Substitutions in a minibinder against a TlpA family protein disulfide reductase

The target was a TlpA family protein disulfide reductase from Alphaproteobacteria.

Target sequence: MSAPERNGADGPAVAAGDAEPLDPALASGAVSAFVVKETPAPVPEISFKDAEGGPRTLKDWRGRVVLLNLWATWCAPCREEMPALAKLQKELGGEDFEVVAVSIDREGGKVAGPFLEEVGATNLALYQDPSTKILNALMAPGLPTTLLIDRQGHELGRLMGPAVWDSQEAKALVSAVIADGKTAE

Starting binder sequence: MSLEELRERARRKLKEIDPDAEDEVIDGLAERLVEYVRAFRKKGNPAVLAAFAGSLNVDPEDPHRAAEKEFFLKVLAEEYEEWRRRRQ

In silico complex, binder last:
Amino acid sequence: MSAPERNGADGPAVAAGDAEPLDPALASGAVSAFVVKETPAPVPEISFKDAEGGPRTLKDWRGRVVLLNLWATWCAPCREEMPALAKLQKELGGEDFEVVAVSIDREGGKVAGPFLEEVGATNLALYQDPSTKILNALMAPGLPTTLLIDRQGHELGRLMGPAVWDSQEAKALVSAVIADGKTAE
Amino acid sequence: MSLEELRERARRKLKEIDPDAEDEVIDGLAERLVEYVRAFRKKGNPAVLAAFAGSLNVDPEDPHRAAEKEFFLKVLAEEYEEWRRRRQ
Repeated sequence: MSAPERNGADGPAVAAGDAEPLDPALASGAVSAFVVKETPAPVPEISFKDAEGGPRTLKDWRGRVVLLNLWATWCAPCREEMPALAKLQKELGGEDFEVVAVSIDREGGKVAGPFLEEVGATNLALYQDPSTKILNALMAPGLPTTLLIDRQGHELGRLMGPAVWDSQEAKALVSAVIADGKTAE
Repeated sequence: MSLEELRERARRKLKEIDPDAEDEVIDGLAERLVEYVRAFRKKGNPAVLAAFAGSLNVDPEDPHRAAEKEFFLKVLAEEYEEWRRRRQ
């Protein structure tokens, strides 16, 4: 549905705040498995931790497009796609966009951090959820799972499984969302 | 099989696998499967099924996830074989 915190328990979520669906044609080539939500909806409440153990929620990214990636060091296709996620962050990351890669390793940053160093992906901030509750909260039956979230916290779609996230198609998909939201200031 | 019949099939199976799971989790996992099957049927693109199947890397210390994975893979295989059959 729509937006920010409305919930106001059951607050007045009129049609407003509604995100427009992505153009399904953007799910092409290297991201052809991306499933566009027909009706974008607020991402359910999730919480995770930064590298220092500080609590984080998606409200911390309000105003920025987020590519939320769930991964773990024991997940081979997660490991294989991580360099591409790091390159995407390098190319498009900034005030308007962040790749938010959340490890669900039960040992947390103790194992996830060294892996990011090993593959040269230290430009990705380390996020973690050792409780693994984020999986059920996002109804993700496995890894990797990657959600594209607009500046107001709506899920526009997701890709379950690996992808070449630094491909032209992935960049076009993300750039379209970045560009769309700028006119809504 | 209609998407609604698939949803009900999935809910029943997921509840059999983990009877103590919260209804919201059961409903959400079933809806995830239905959503990907719907997308596959609309696009006619087997990459959608392959990506979902490839996403089923589960924590080996969570036994319910292994059973859920087997069920999901069975549904995806059924969808793929029906799609293949119709293209012939």

All structures and effects described here were predicted by computation, and none was measured.

The first variant carried L29W, in the binder's second helix, where leucine had rested against target M139 and P141. It was predicted to bind far worse than the parent sequence. Tryptophan reached the same residues, but binder L56 lost contact with target P141, suggesting that the larger ring disturbed nearby packing.

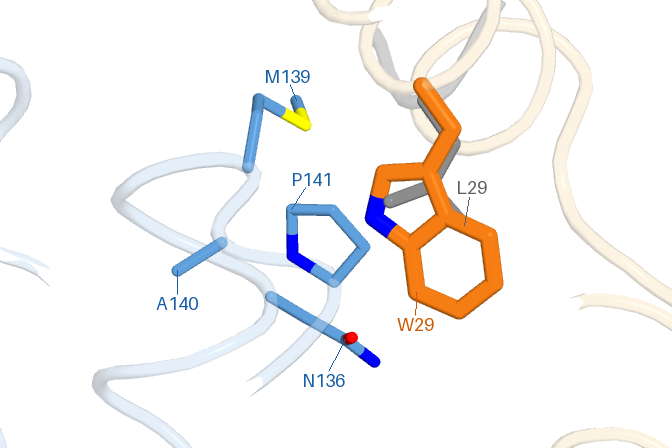
L29W near target M139, A140 and P141, with the old side chain gray, the new one orange and target residues blue. These views use one predicted model apiece and draw its polar contacts as dashes; the text counts only contacts that most of the models share.

F52W and V58L replaced a third-helix phenylalanine seated on target P141 and M160 and a loop valine that grazed target W74 and P141. Predicted binding was much lower. W52 only brushed target V35 and M160, L58 remained peripheral, and binder R32, Y36 and L56 lost contacts. Excess bulk at position 52 was a plausible cause, although neither substitution was tested alone.

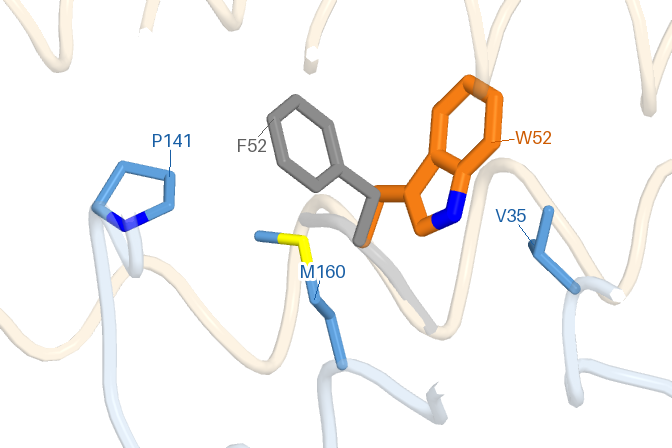
F52W beside target V35, P141 and M160.

F52I was paired with R65I, which removed a fourth-helix arginine hydrogen-bonded to target N136. The variant performed far worse than the parent sequence in the prediction. It could not be placed reliably on the target, so the roles of the lost ring and the lost hydrogen bond remained unresolved.

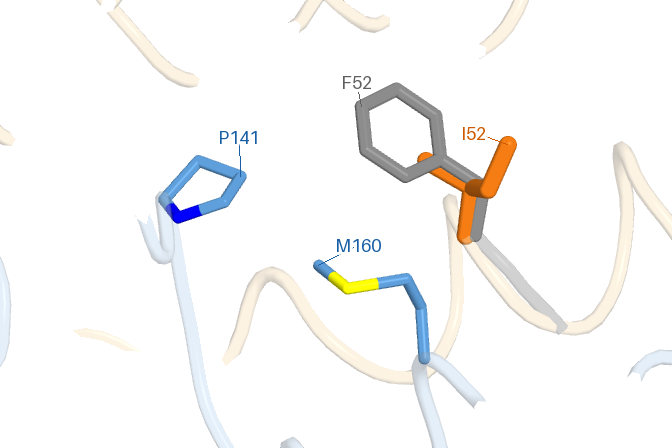
F52I with target P141 and M160.

L56Y and D59Y altered the loop after the third helix, where L56 had touched target P141 and D59 had formed a salt bridge with target R106. In the model, the pair appeared to leave the binder worse at binding. Y56 merely skimmed target L143. Y59 lay against target W74, I104 and R106, with hydrogen bonds to the backbone, and binder E61 took over the salt bridge. These gains apparently did not repay the losses.

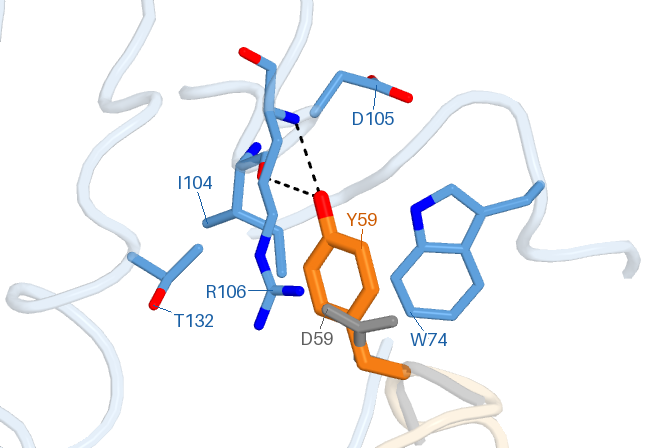
D59Y among target W74, I104 and R106.

Y36I and S55I changed two residues that bonded to the target backbone. Second-helix Y36 had hydrogen-bonded to target R158 and M160 while contacting V35, and third-helix S55 had paired its backbone with that of target L143 while touching M160. Introducing both substitutions weakened predicted binding sharply. No dependable complex emerged, perhaps because isoleucine lacked the tyrosine hydroxyl or crowded the serine's site.

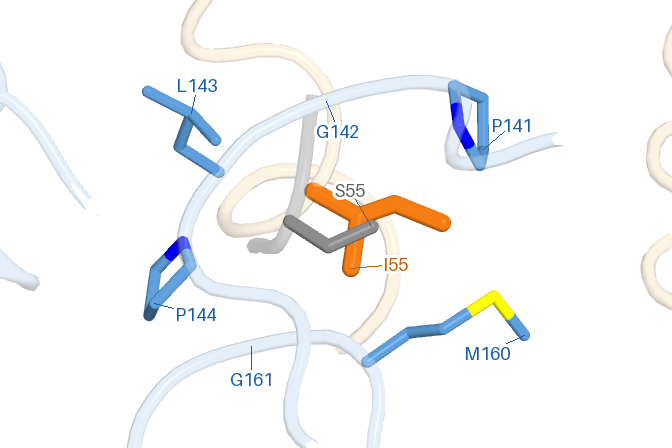
S55I with target G142, L143 and M160.

E22D shortened a loop residue with no lasting target contact, while K42R replaced a second-helix lysine paired with target E38. This variant was expected to bind about as well as the parent sequence and was not retained. D22 stayed off the interface and R42 kept the salt bridge, as was plausible for changes that preserved charge.

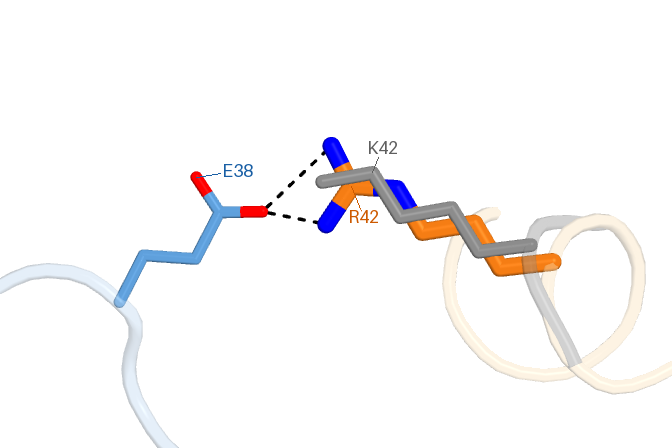
K42R and target E38.

A51M and V58Y enlarged two lightly engaged residues, third-helix A51 near target A33, M160 and G161, and V58 near target W74 and P141. Computed binding was far lower. M51 reached target A33 and P162, and Y58 met target P141 and G142, hydrogen-bonding to the P141 backbone. Binder K42 lost its salt bridge, but the contacts did not readily explain so large a decline.

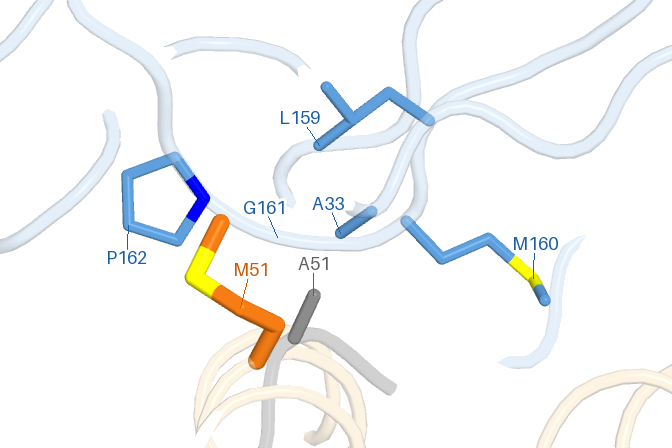
A51M near target A33, M160 and P162.

E35Q neutralized a second-helix glutamate paired with target K37, and Y36D removed the ring lying across target V35, R158 and M160. The modelled variant performed worse than the parent sequence. Q35 only grazed target V35, and D36 kept contact with target M160 alone. Loss of the salt bridge, the tyrosine's packing or its hydrogen bonds could each have contributed.

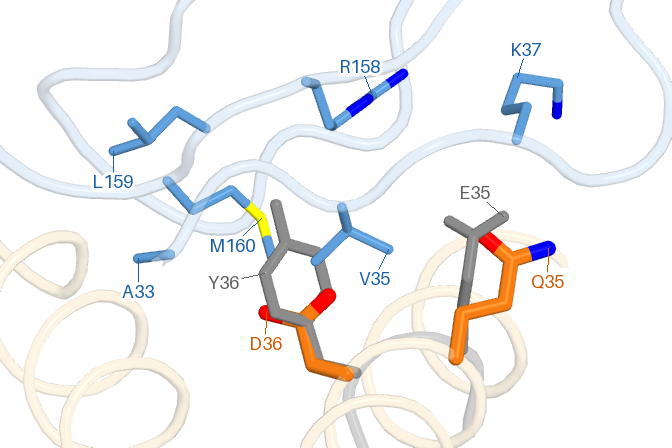
Y36D and E35Q with target V35, K37, R158 and M160.

N57Y replaced a loop asparagine that sat against target C75, P77 and L143 and hydrogen-bonded to the L143 backbone. In the model, it left binding no better or worse, and it was not adopted. Y57 kept the backbone-to-backbone bond and the contacts with target C75 and P77, but gave up the other interactions with L143, possibly an even trade for the ring's broader surface.

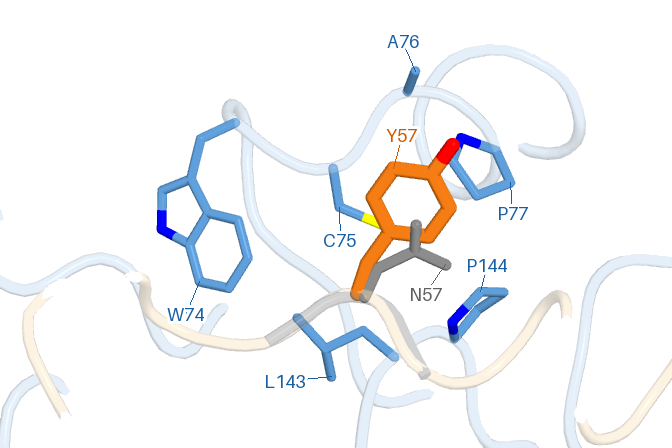
N57Y beside target C75, P77 and L143.

N57Y was then combined with V48L, at a third-helix valine that scarcely reached target S32, A33 and V35. With both introduced, predicted binding improved, and this variant became the parent sequence. L48 settled against target A33, and Y57 against target C75, P77 and L143. Binder L29 gained contact with target A140, while binder K42 lost its salt bridge. Since N57Y alone had been neutral, the longer reach of leucine probably supplied the gain, alone or in concert with the tyrosine.

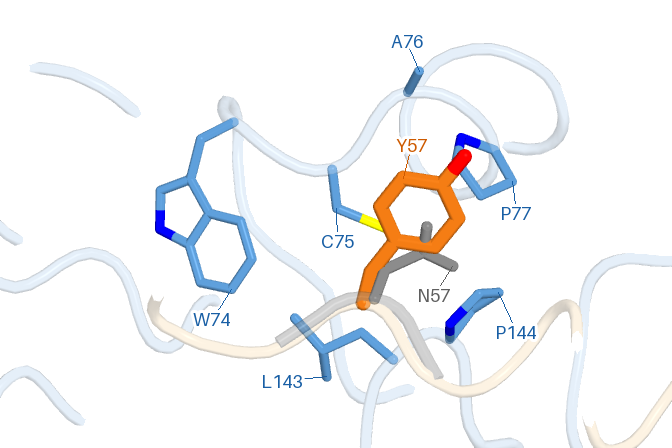
N57Y in the double variant, with target C75, P77 and L143.

Y36F removed the hydroxyl from a tyrosine now bonded to the backbone of target A33, R158 and M160, and S55L enlarged the serine beside target L143 and M160. The variant was predicted to bind far worse than the new parent sequence, and its position on the target was uncertain. Keeping an aromatic ring at position 36 was not enough, although the missing hydroxyl and the bulk at position 55 could not be separated as causes.

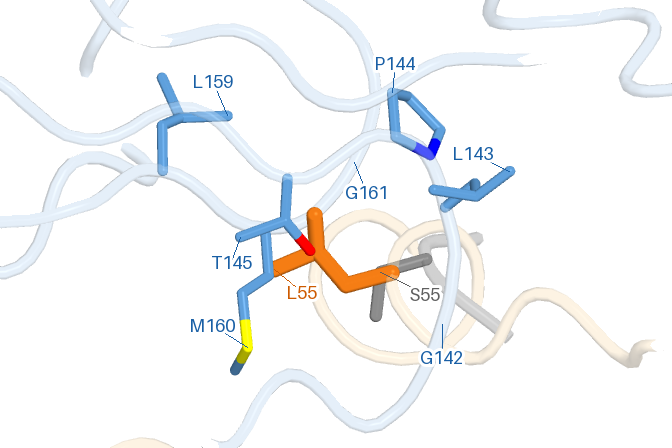
S55L laid onto the earlier design's pose, with target L143, P144 and M160.

E68M replaced a fourth-helix glutamate that had no persistent target contact. Predicted binding was higher, and the substitution joined V48L and N57Y in the parent sequence. M68 made no stable contact either, but binder R65 gained a hydrogen bond to the backbone of target P141, while binder L56 lost contact with that proline. The benefit was probably indirect, perhaps because removing a nearby negative charge freed the arginine.

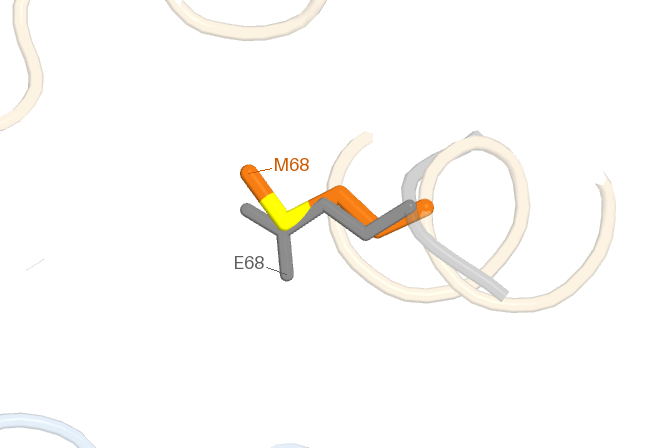
E68M, with no target residue close enough to be drawn.

D18F changed a loop residue outside the interface, and R32D reversed the charge of a second-helix arginine that lay on target P141, R158 and M160, close to the positive charges of K37 and R158. The variant performed far worse than the parent sequence in the model. F18 remained unengaged. D32 formed a salt bridge with target R158 but no longer reached P141, and binder L29 and Y36 lost contacts. The arginine's long side chain may have mattered more than its unfavorable charge.

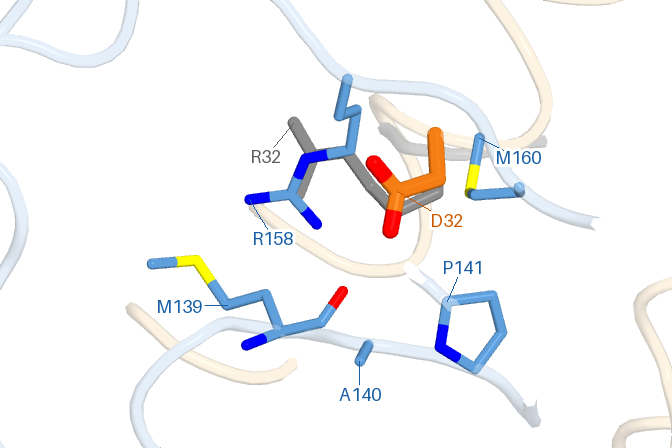
R32D near target P141, R158 and M160.

L29W, at the leucine now touching target M139, A140 and P141, was paired with P46I, at a third-helix position without steady contact. In the model, the pair left the binder much worse at binding. W29 extended to target N136, and I46 stayed unengaged. Despite some gains along the second helix, binder V25 lost target N136, binder R32 lost target P141, and binder Y36 lost its bond to target A33, suggesting that the helix had shifted.

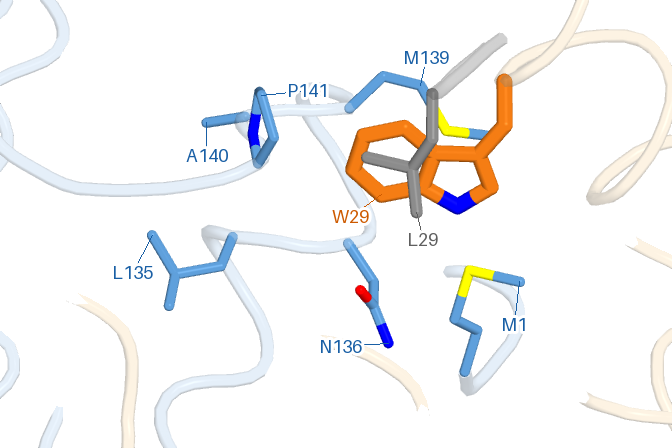
L29W with target L135, N136, M139 and P141.

L29W was also combined with D59E, which lengthened the aspartate paired with target R106. Introducing the two greatly weakened predicted binding. E59 lost the salt bridge and only brushed target W74, and the same second-helix rearrangement recurred. Together with the result for L29W alone, this suggested that tryptophan was too large for the site.

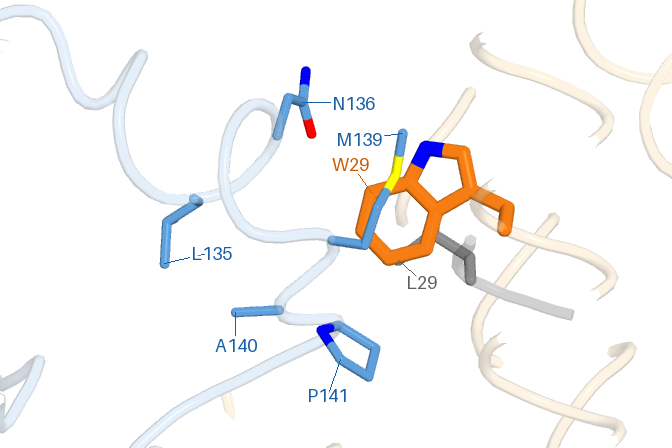
L29W beside target N136, M139, A140 and P141.

F52I alone removed the ring resting on target P141 and M160. The variant was predicted to bind far worse than the parent sequence. I52 made only glancing contact with target M160, and binder L29, R32 and Y36 lost interactions, although binder K43, L56 and M68 gained others. The shorter, branched side chain apparently could not span the surface that phenylalanine had covered.

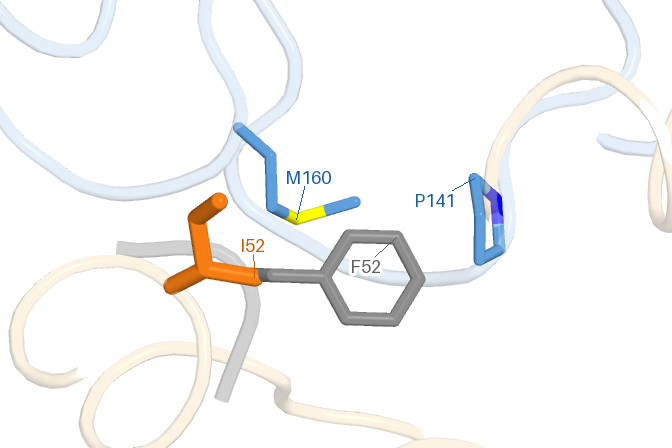
F52I beside target P141 and M160.

The best design carried V48L, N57Y and E68M. It was predicted to bind far better than the starting sequence, with a confidently modelled interface.

Final binder sequence: MSLEELRERARRKLKEIDPDAEDEVIDGLAERLVEYVRAFRKKGNPALLAAFAGSLYVDPEDPHRAAMKEFFLKVLAEEYEEWRRRRQ

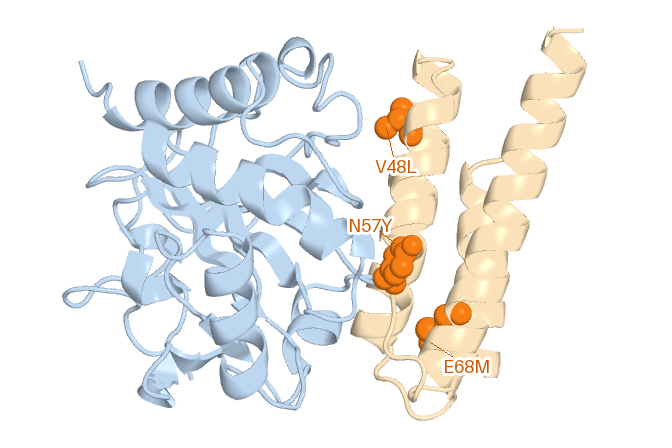
The whole final complex, with the target pale blue, the binder pale orange and the side chains changed by V48L, N57Y and E68M as orange spheres.

Overall, the predictions favored closely fitted side chains around target P141 and M160: leucine at binder position 29, a long arginine at 32, a backbone-bonding tyrosine at 36 and phenylalanine at 52, with F72 alongside. Binder S55 and Y57 paired with the backbone of target L143, binder D59 met target R106, and binder V25 and R65 engaged target N136. The models also preferred leucine at 48 against target A33, tested only with Y57, and methionine over glutamate at 68. They disfavored tryptophan at 29 and isoleucine at 52. On the weaker evidence of paired substitutions, they also disfavored added bulk at 51, 52, 55, 56 or 58 and replacement of binder R32, Y36 or D59, even where new contacts formed.